Engineer: The target is a UPF0033 domain-containing protein from Streptomycetaceae: MTAPNSVTPDLTVDGTGLLCVQLLLRLRAQIADLPAGAVVHIHTTDPAAPLDLPAWCHLTGHEYLGPVPSPAPDREVYALRLTSAPVRTRPGRPWHPDPTPTPTPAPTTTPPTPTPTEDAN

The starting binder is an antibody Fv, numbered sequentially along each chain: VH: EVQLVQSGAEVKKPGSSVKVSCKASGGTDSNYSLSWVRQAPGQGLEWMGVIMPYYKSQNYAQKFQGRVTITADESTSTAYMELSSLRSEDTAVYYCARLPQGTDGGLAFHYWGQGTLVTVSS VL: NFMLTQPHSVSESPGKTVTISCTRSLGDIGDSFVQWYQQRPGSAPTTVIYEDSNRPSGVPDRFSGSIDSSSNSASLTISGLKTEDEADYYCQSYDYGVRSRVFGGGTKLTVL

Predicted starting complex, target first:
């Protein structure tokens, strides 16, 4: 067991009862303020999650950390780590990359500095 | 269960700066998100910026970029908002507002301070 | 840079139902979750709806939120109106393009 550094998450997203698109929309909303390196646990009941979460991480550049122990038998828990320069997805379309200028290195901390979005930095 | 208590009202002259504090009690998490939101008299709510103290990460609304600085002292559980180059239009009640860690609404503010009136009189 | 437009005021009698609208100017209302806040005079806001339609613990089930894609708007519906519901109500969403939270202009609800 190569345990990821996911035992103590920085954020837990409750996606139980949500199907894939809605799960990803909630995830995207809840990580909007988090910095790069943050570890996120996603609770889910969607049987497609172990396919969709790694694929979404590949699409966005976030690091998929894999399954972690669930606190309850009615759900599975998966972990990811936020990257510093994620590929954004279109609003409302979590599977569609946004072709606007890349979020790499956000000019975020110098004038003019935009608000970090789903990117924690 | 988290309570946010802000510093008292201030009267300022145009061109000066104000620093408002927001002290949290009752919570146990160290990786929260805290925003500042203001409300001019008889007007609506306006978001100013956010800090995540654990990560030393800040982000400001474009309107306030260059004038606002949001900081935190983790040892005292206190956040600060400093607004410089004050104008009469900056007269408002300033609120700190905190997102819960975890699942409660993502971008929703569940905990609010009582507000701090800042009056900028010419 | 989108705006959220609310009616300035609405009124209705106790026991009746009122709906407060929140119309998004640019892009789709469904692109970001909508929150609703209640603010009584002299008090800080409190959350009554988050993620379009969810109620925080302690908020009565007579408060409900919905999204209407055809009018590009969100709605807060309050049924069984009580005099204690008299307050200002704000919708709020997130603009991912400029990474900012956006509030509606607010609606004063009067219960007559």

How does it sit?

Analyst: The structures, and whether a substitution helps, harms or preserves binding, are all computed rather than measured. Heavy Asn31 and Tyr55 hydrogen-bond to target Asp10, and heavy Met52 rests against target Asp33 and Leu34. Light Phe33, Tyr94 and Tyr96 line the target helix from Leu25 to Ala32. Salt bridges join light Glu51 to target Arg26 and light Arg101 to target Asp33.

Engineer: What does heavy Gly102Asn do?

Analyst: This CDR-H3 glycine grazes target Leu11 and Gln30. The design comes out behind the start in the prediction. No reliable pose emerges; perhaps a side chain lacks room here.

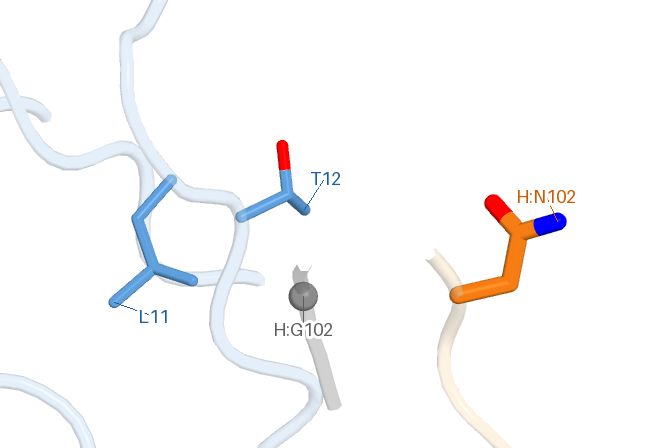
Heavy Gly102Asn overlaid on the earlier pose, with the old residue gray, the new orange, and target Leu11 and Thr12 blue. Here and below, any dashes link polar atoms that lie close in one sampled model; only those that persist from model to model count as bonds in the text.

Engineer: And heavy Tyr55Phe?

Analyst: Besides bonding to target Asp10, this CDR-H2 tyrosine touches target Pro35 and Ala38. By the model, the design is far more likely to bind, and it becomes the current lead. The binder shifts: Phe55 still touches all three and adds target Leu34, while heavy Tyr54 now hydrogen-bonds to Asp10. A ring without the hydroxyl probably suits this largely nonpolar patch better.

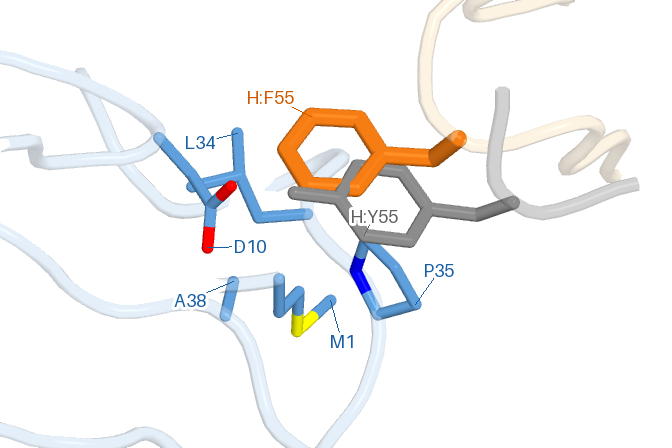
Heavy Tyr55Phe with target Asp10, Leu34, Pro35 and Ala38.

Engineer: What about heavy Met52Trp + Ser57Gln?

Analyst: Met52 lies against target Asp33 and Leu34, and Ser57 against target Pro35. The pair falls far behind the current lead in the prediction. Its placement is uncertain; tryptophan may crowd the site, but neither substitution is isolated.

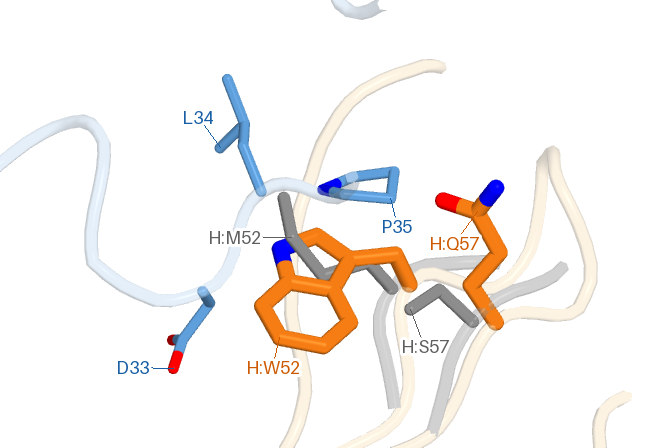
Heavy Met52Trp + Ser57Gln on the earlier pose, with target Asp33, Leu34 and Pro35.

Engineer: Heavy Asn31Val + Met52Lys?

Analyst: Asn31 bonds to the backbone of target Asp10, and Met52 covers target Asp33 and Leu34. The model makes this design much less likely to bind and cannot place it reliably. Burying lysine's charge beside Leu34 could be costly, though valine may contribute.

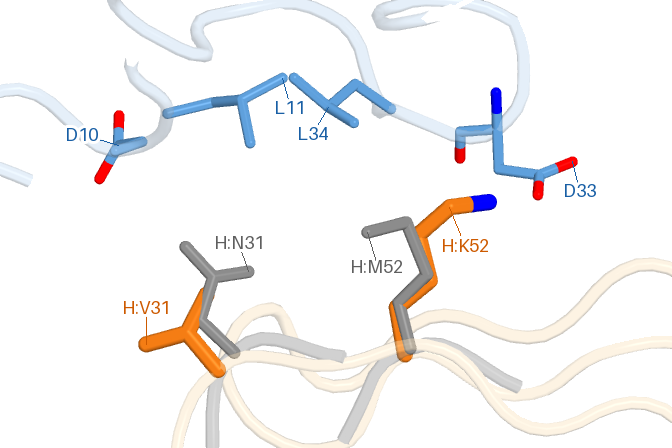
Heavy Asn31Val + Met52Lys on the earlier pose, with target Asp10, Asp33 and Leu34.

Engineer: How does heavy Tyr54Pro + light Asp28Trp fare?

Analyst: Tyr54 touches and hydrogen-bonds to target Asp10; Asp28 has no consistent partner. The prediction is about level, so the current lead stays. Proline loses Asp10, while tryptophan meets target Pro91. Heavy Gln101 gains target Leu11, and heavy Thr103 loses target Asp14. Gains and losses may cancel.

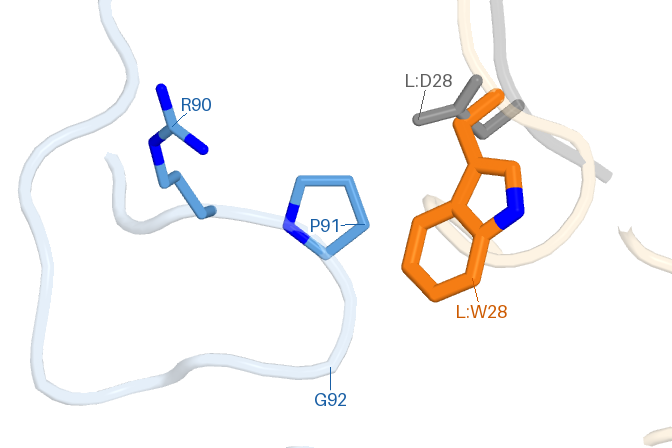
Light Asp28Trp with target Arg90, Pro91 and Gly92.

Engineer: Heavy Phe55Met + light Ser32Gly?

Analyst: Phe55 sits against target Asp10, Leu34, Pro35 and Ala38, whereas Ser32 makes no lasting contact. This comes out far behind in the prediction, without a dependable pose. Flexible methionine may replace the flat ring poorly, or glycine may loosen CDR-L1.

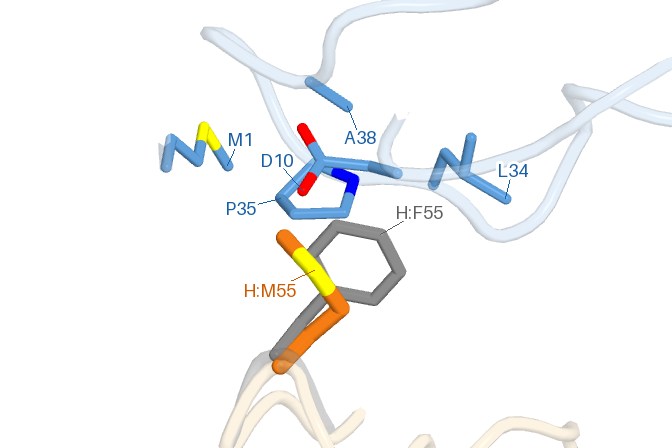
Heavy Phe55Met on the earlier pose, with target Asp10, Leu34, Pro35 and Ala38.

Engineer: And heavy Phe55Thr alone?

Analyst: It replaces the ring on that same patch. Binding is far less likely, by the model. The new contacts are uncertain, but threonine is probably too short and polar to cover target Leu34 and Pro35.

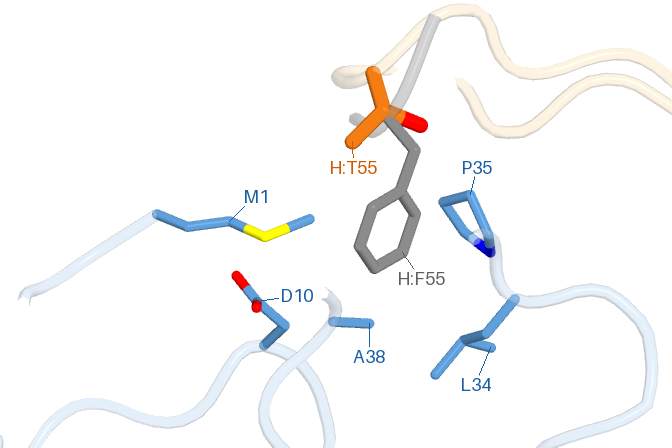
Heavy Phe55Thr on the earlier pose, with target Asp10, Leu34, Pro35 and Ala38.

Engineer: What happens with light Phe33Pro?

Analyst: This CDR-L1 ring lies across Leu25, Arg26 and Ala29 of the target helix. The design drops far behind in the prediction, with no trustworthy pose. Proline presumably gives up that broad contact and may distort the loop.

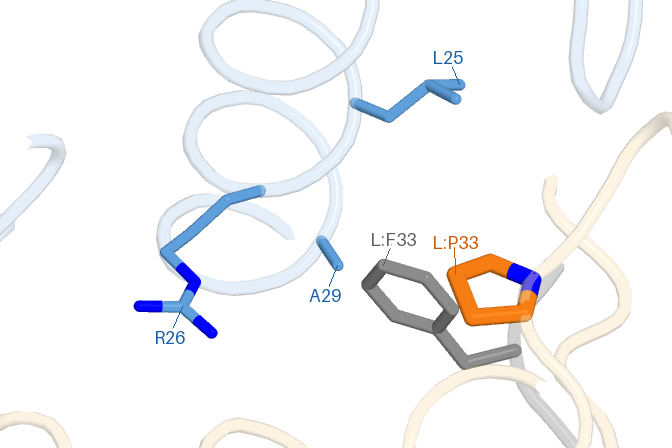
Light Phe33Pro with target Leu25, Arg26 and Ala29.

Engineer: Heavy Asn31Asp + Asp104Asn?

Analyst: Asn31 bonds to target Asp10's backbone, and Asp104 has no regular contact. The pair comes out ahead in the prediction and becomes the current lead. In a shifted pose, Asp31 disengages, heavy Ser33 loses its hydrogen bond to target Asp33, and Asn104 just brushes target Gln30. These contacts don't explain the gain, and neither substitution can be credited alone.

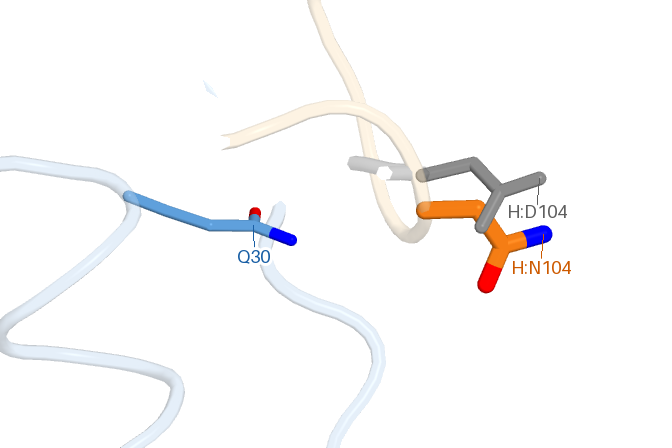
Heavy Asp104Asn near target Gln30, with the old binder overlaid on the new pose.

Engineer: What about heavy Thr103Gln?

Analyst: Thr103 touches target Asp14, and its backbone bonds to target Gln30. The design is about as likely to bind, by the model, and is not kept. The binder moves, leaving glutamine only skimming Gln30, which suggests threonine's contacts are dispensable.

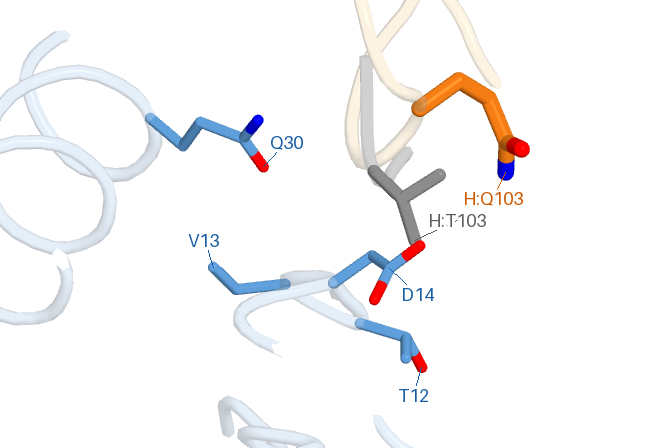
Heavy Thr103Gln with target Val13, Asp14 and Gln30.

Engineer: Heavy Leu107Tyr + light Asp31Ser?

Analyst: Leu107 rests on target Ala29, and light Asp31 on target Pro91. The prediction puts this far behind and gives no reliable pose. Tyrosine may be too bulky against the helix, though shortening Asp31 could also matter.

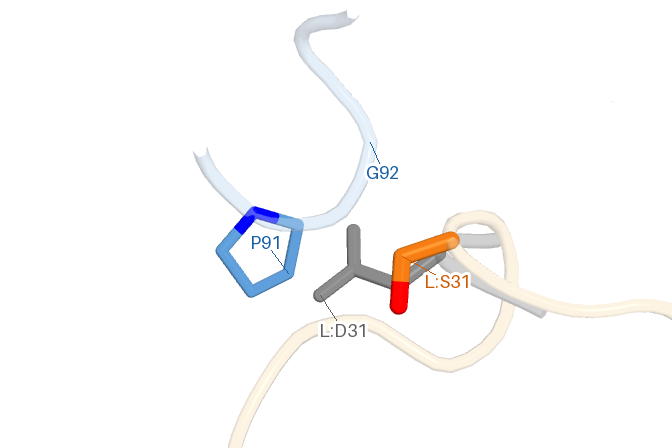
Light Asp31Ser on the earlier pose, with target Pro91 and Gly92.

Engineer: How about heavy Tyr54Arg + light Arg99Lys?

Analyst: Tyr54 bonds to target Asp10, while Arg99 grazes target Ala32 and Asp33. This design is more likely to bind, by the model, and becomes the current lead. The pose adjusts, with Arg54 hydrogen-bonding to Asp10's backbone and Lys99 finding no stable partner. A positive charge near that acidic residue may help, although no salt bridge appears there.

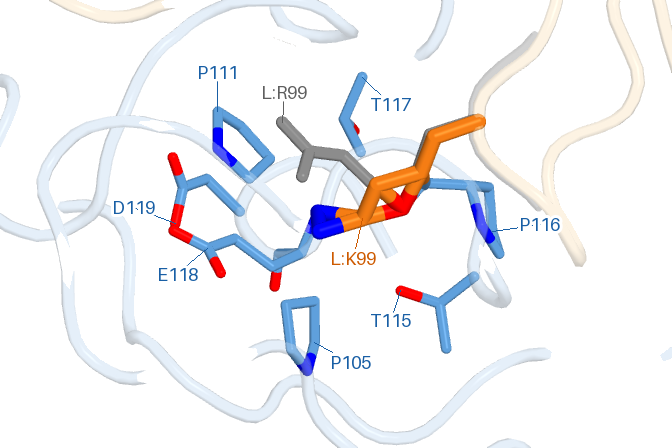
Light Arg99Lys with target Pro116, Glu118 and Asp119, the old binder overlaid on the new pose.

Engineer: And heavy Arg54Tyr + Asn104Leu?

Analyst: Arg54 holds that backbone bond, and Asn104 now has no consistent contact. The pair comes out behind in the prediction. Tyrosine again bonds to target Asp10, leucine stays unengaged, and heavy Val50 loses target Asp33 as the binder shifts. Removing arginine may be the cost, but this pair alone cannot show it.

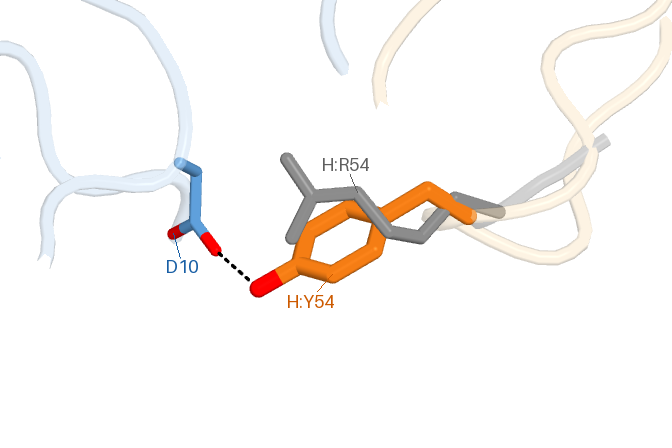
Heavy Arg54Tyr with target Asp10.

Engineer: Light Val98Met + Lys99Tyr?

Analyst: Neither CDR-L3 residue steadily touches the target. By the model, the design is less likely to bind. The pose changes, and tyrosine only brushes target Pro86 and Arg88 while methionine stays free. The contacts offer no clear cause.

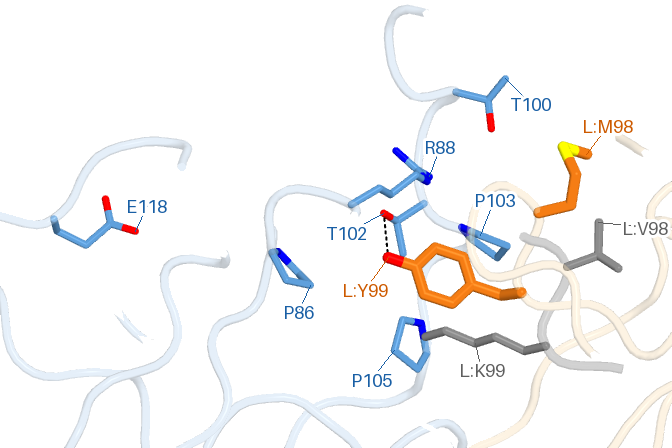
Light Val98Met + Lys99Tyr with target Pro86 and Arg88.

Engineer: What does light Asp95Glu + Gly97Ser do?

Analyst: Asp95 has no lasting target partner, and Gly97 lightly touches target Arg88 and Pro116. This lands behind in the prediction. Neither new residue engages; in the altered pose, light Tyr96 gains target Ala32 and heavy Val50 loses target Asp33. The original pair may help shape the loop.

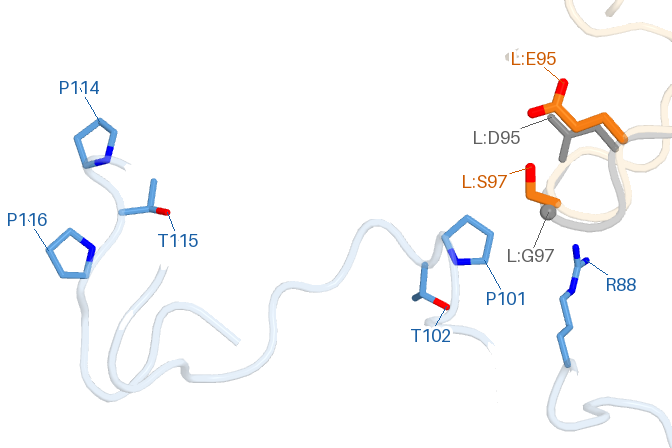
Light Asp95Glu + Gly97Ser with target Arg88 and Pro116.

Engineer: And heavy Asn104Leu by itself?

Analyst: Asn104 is unengaged in the current lead. The prediction is essentially unchanged, so asparagine stays. Leucine reaches target Leu11 in a shifted pose, without evident benefit. That points to Arg54Tyr as the likelier cause when the two together fall behind.

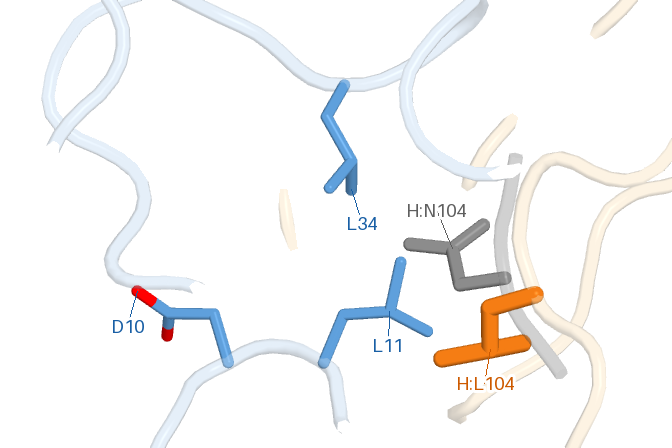
Heavy Asn104Leu with target Asp10, Leu11 and Leu34.

Engineer: Which design ranks highest overall?

Analyst: The one carrying heavy Asn31Asp + Tyr54Arg + Tyr55Phe + Asp104Asn and light Arg99Lys. It comes out far ahead of the start in the prediction, with moderate confidence in its interface: VH: EVQLVQSGAEVKKPGSSVKVSCKASGGTDSDYSLSWVRQAPGQGLEWMGVIMPRFKSQNYAQKFQGRVTITADESTSTAYMELSSLRSEDTAVYYCARLPQGTNGGLAFHYWGQGTLVTVSS VL: NFMLTQPHSVSESPGKTVTISCTRSLGDIGDSFVQWYQQRPGSAPTTVIYEDSNRPSGVPDRFSGSIDSSSNSASLTISGLKTEDEADYYCQSYDYGVKSRVFGGGTKLTVL

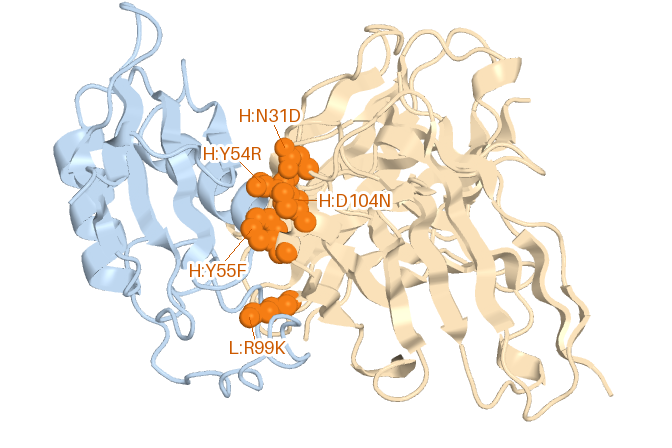
The whole final complex, target pale blue and binder pale orange, with side chains that differ from the start as orange spheres.

Engineer: What does this target want from a binder?

Analyst: The predictions favor a nonpolar aromatic ring at heavy 55, against target Leu34 and Pro35, and a ring at light 33, across the helix. They appear to prefer arginine at heavy 54, beside target Asp10. Heavy Met52 and Leu107 supply medium-sized hydrophobic side chains, though their support comes only from paired substitutions. The favored design also keeps light Tyr94 and Tyr96 on the helix, and the salt bridges from light Glu51 and Arg101 to target Arg26 and Asp33; none of these is varied.

The predictions argue against tyrosine or threonine at heavy 55 and proline at light 33. More tentatively, they disfavor bulk or charge at heavy 52, a larger residue at heavy 107, and replacing the glycines at heavy 102 and light 97. Covering the target's nonpolar patches with well-fitting side chains seems to matter more than keeping every hydrogen bond.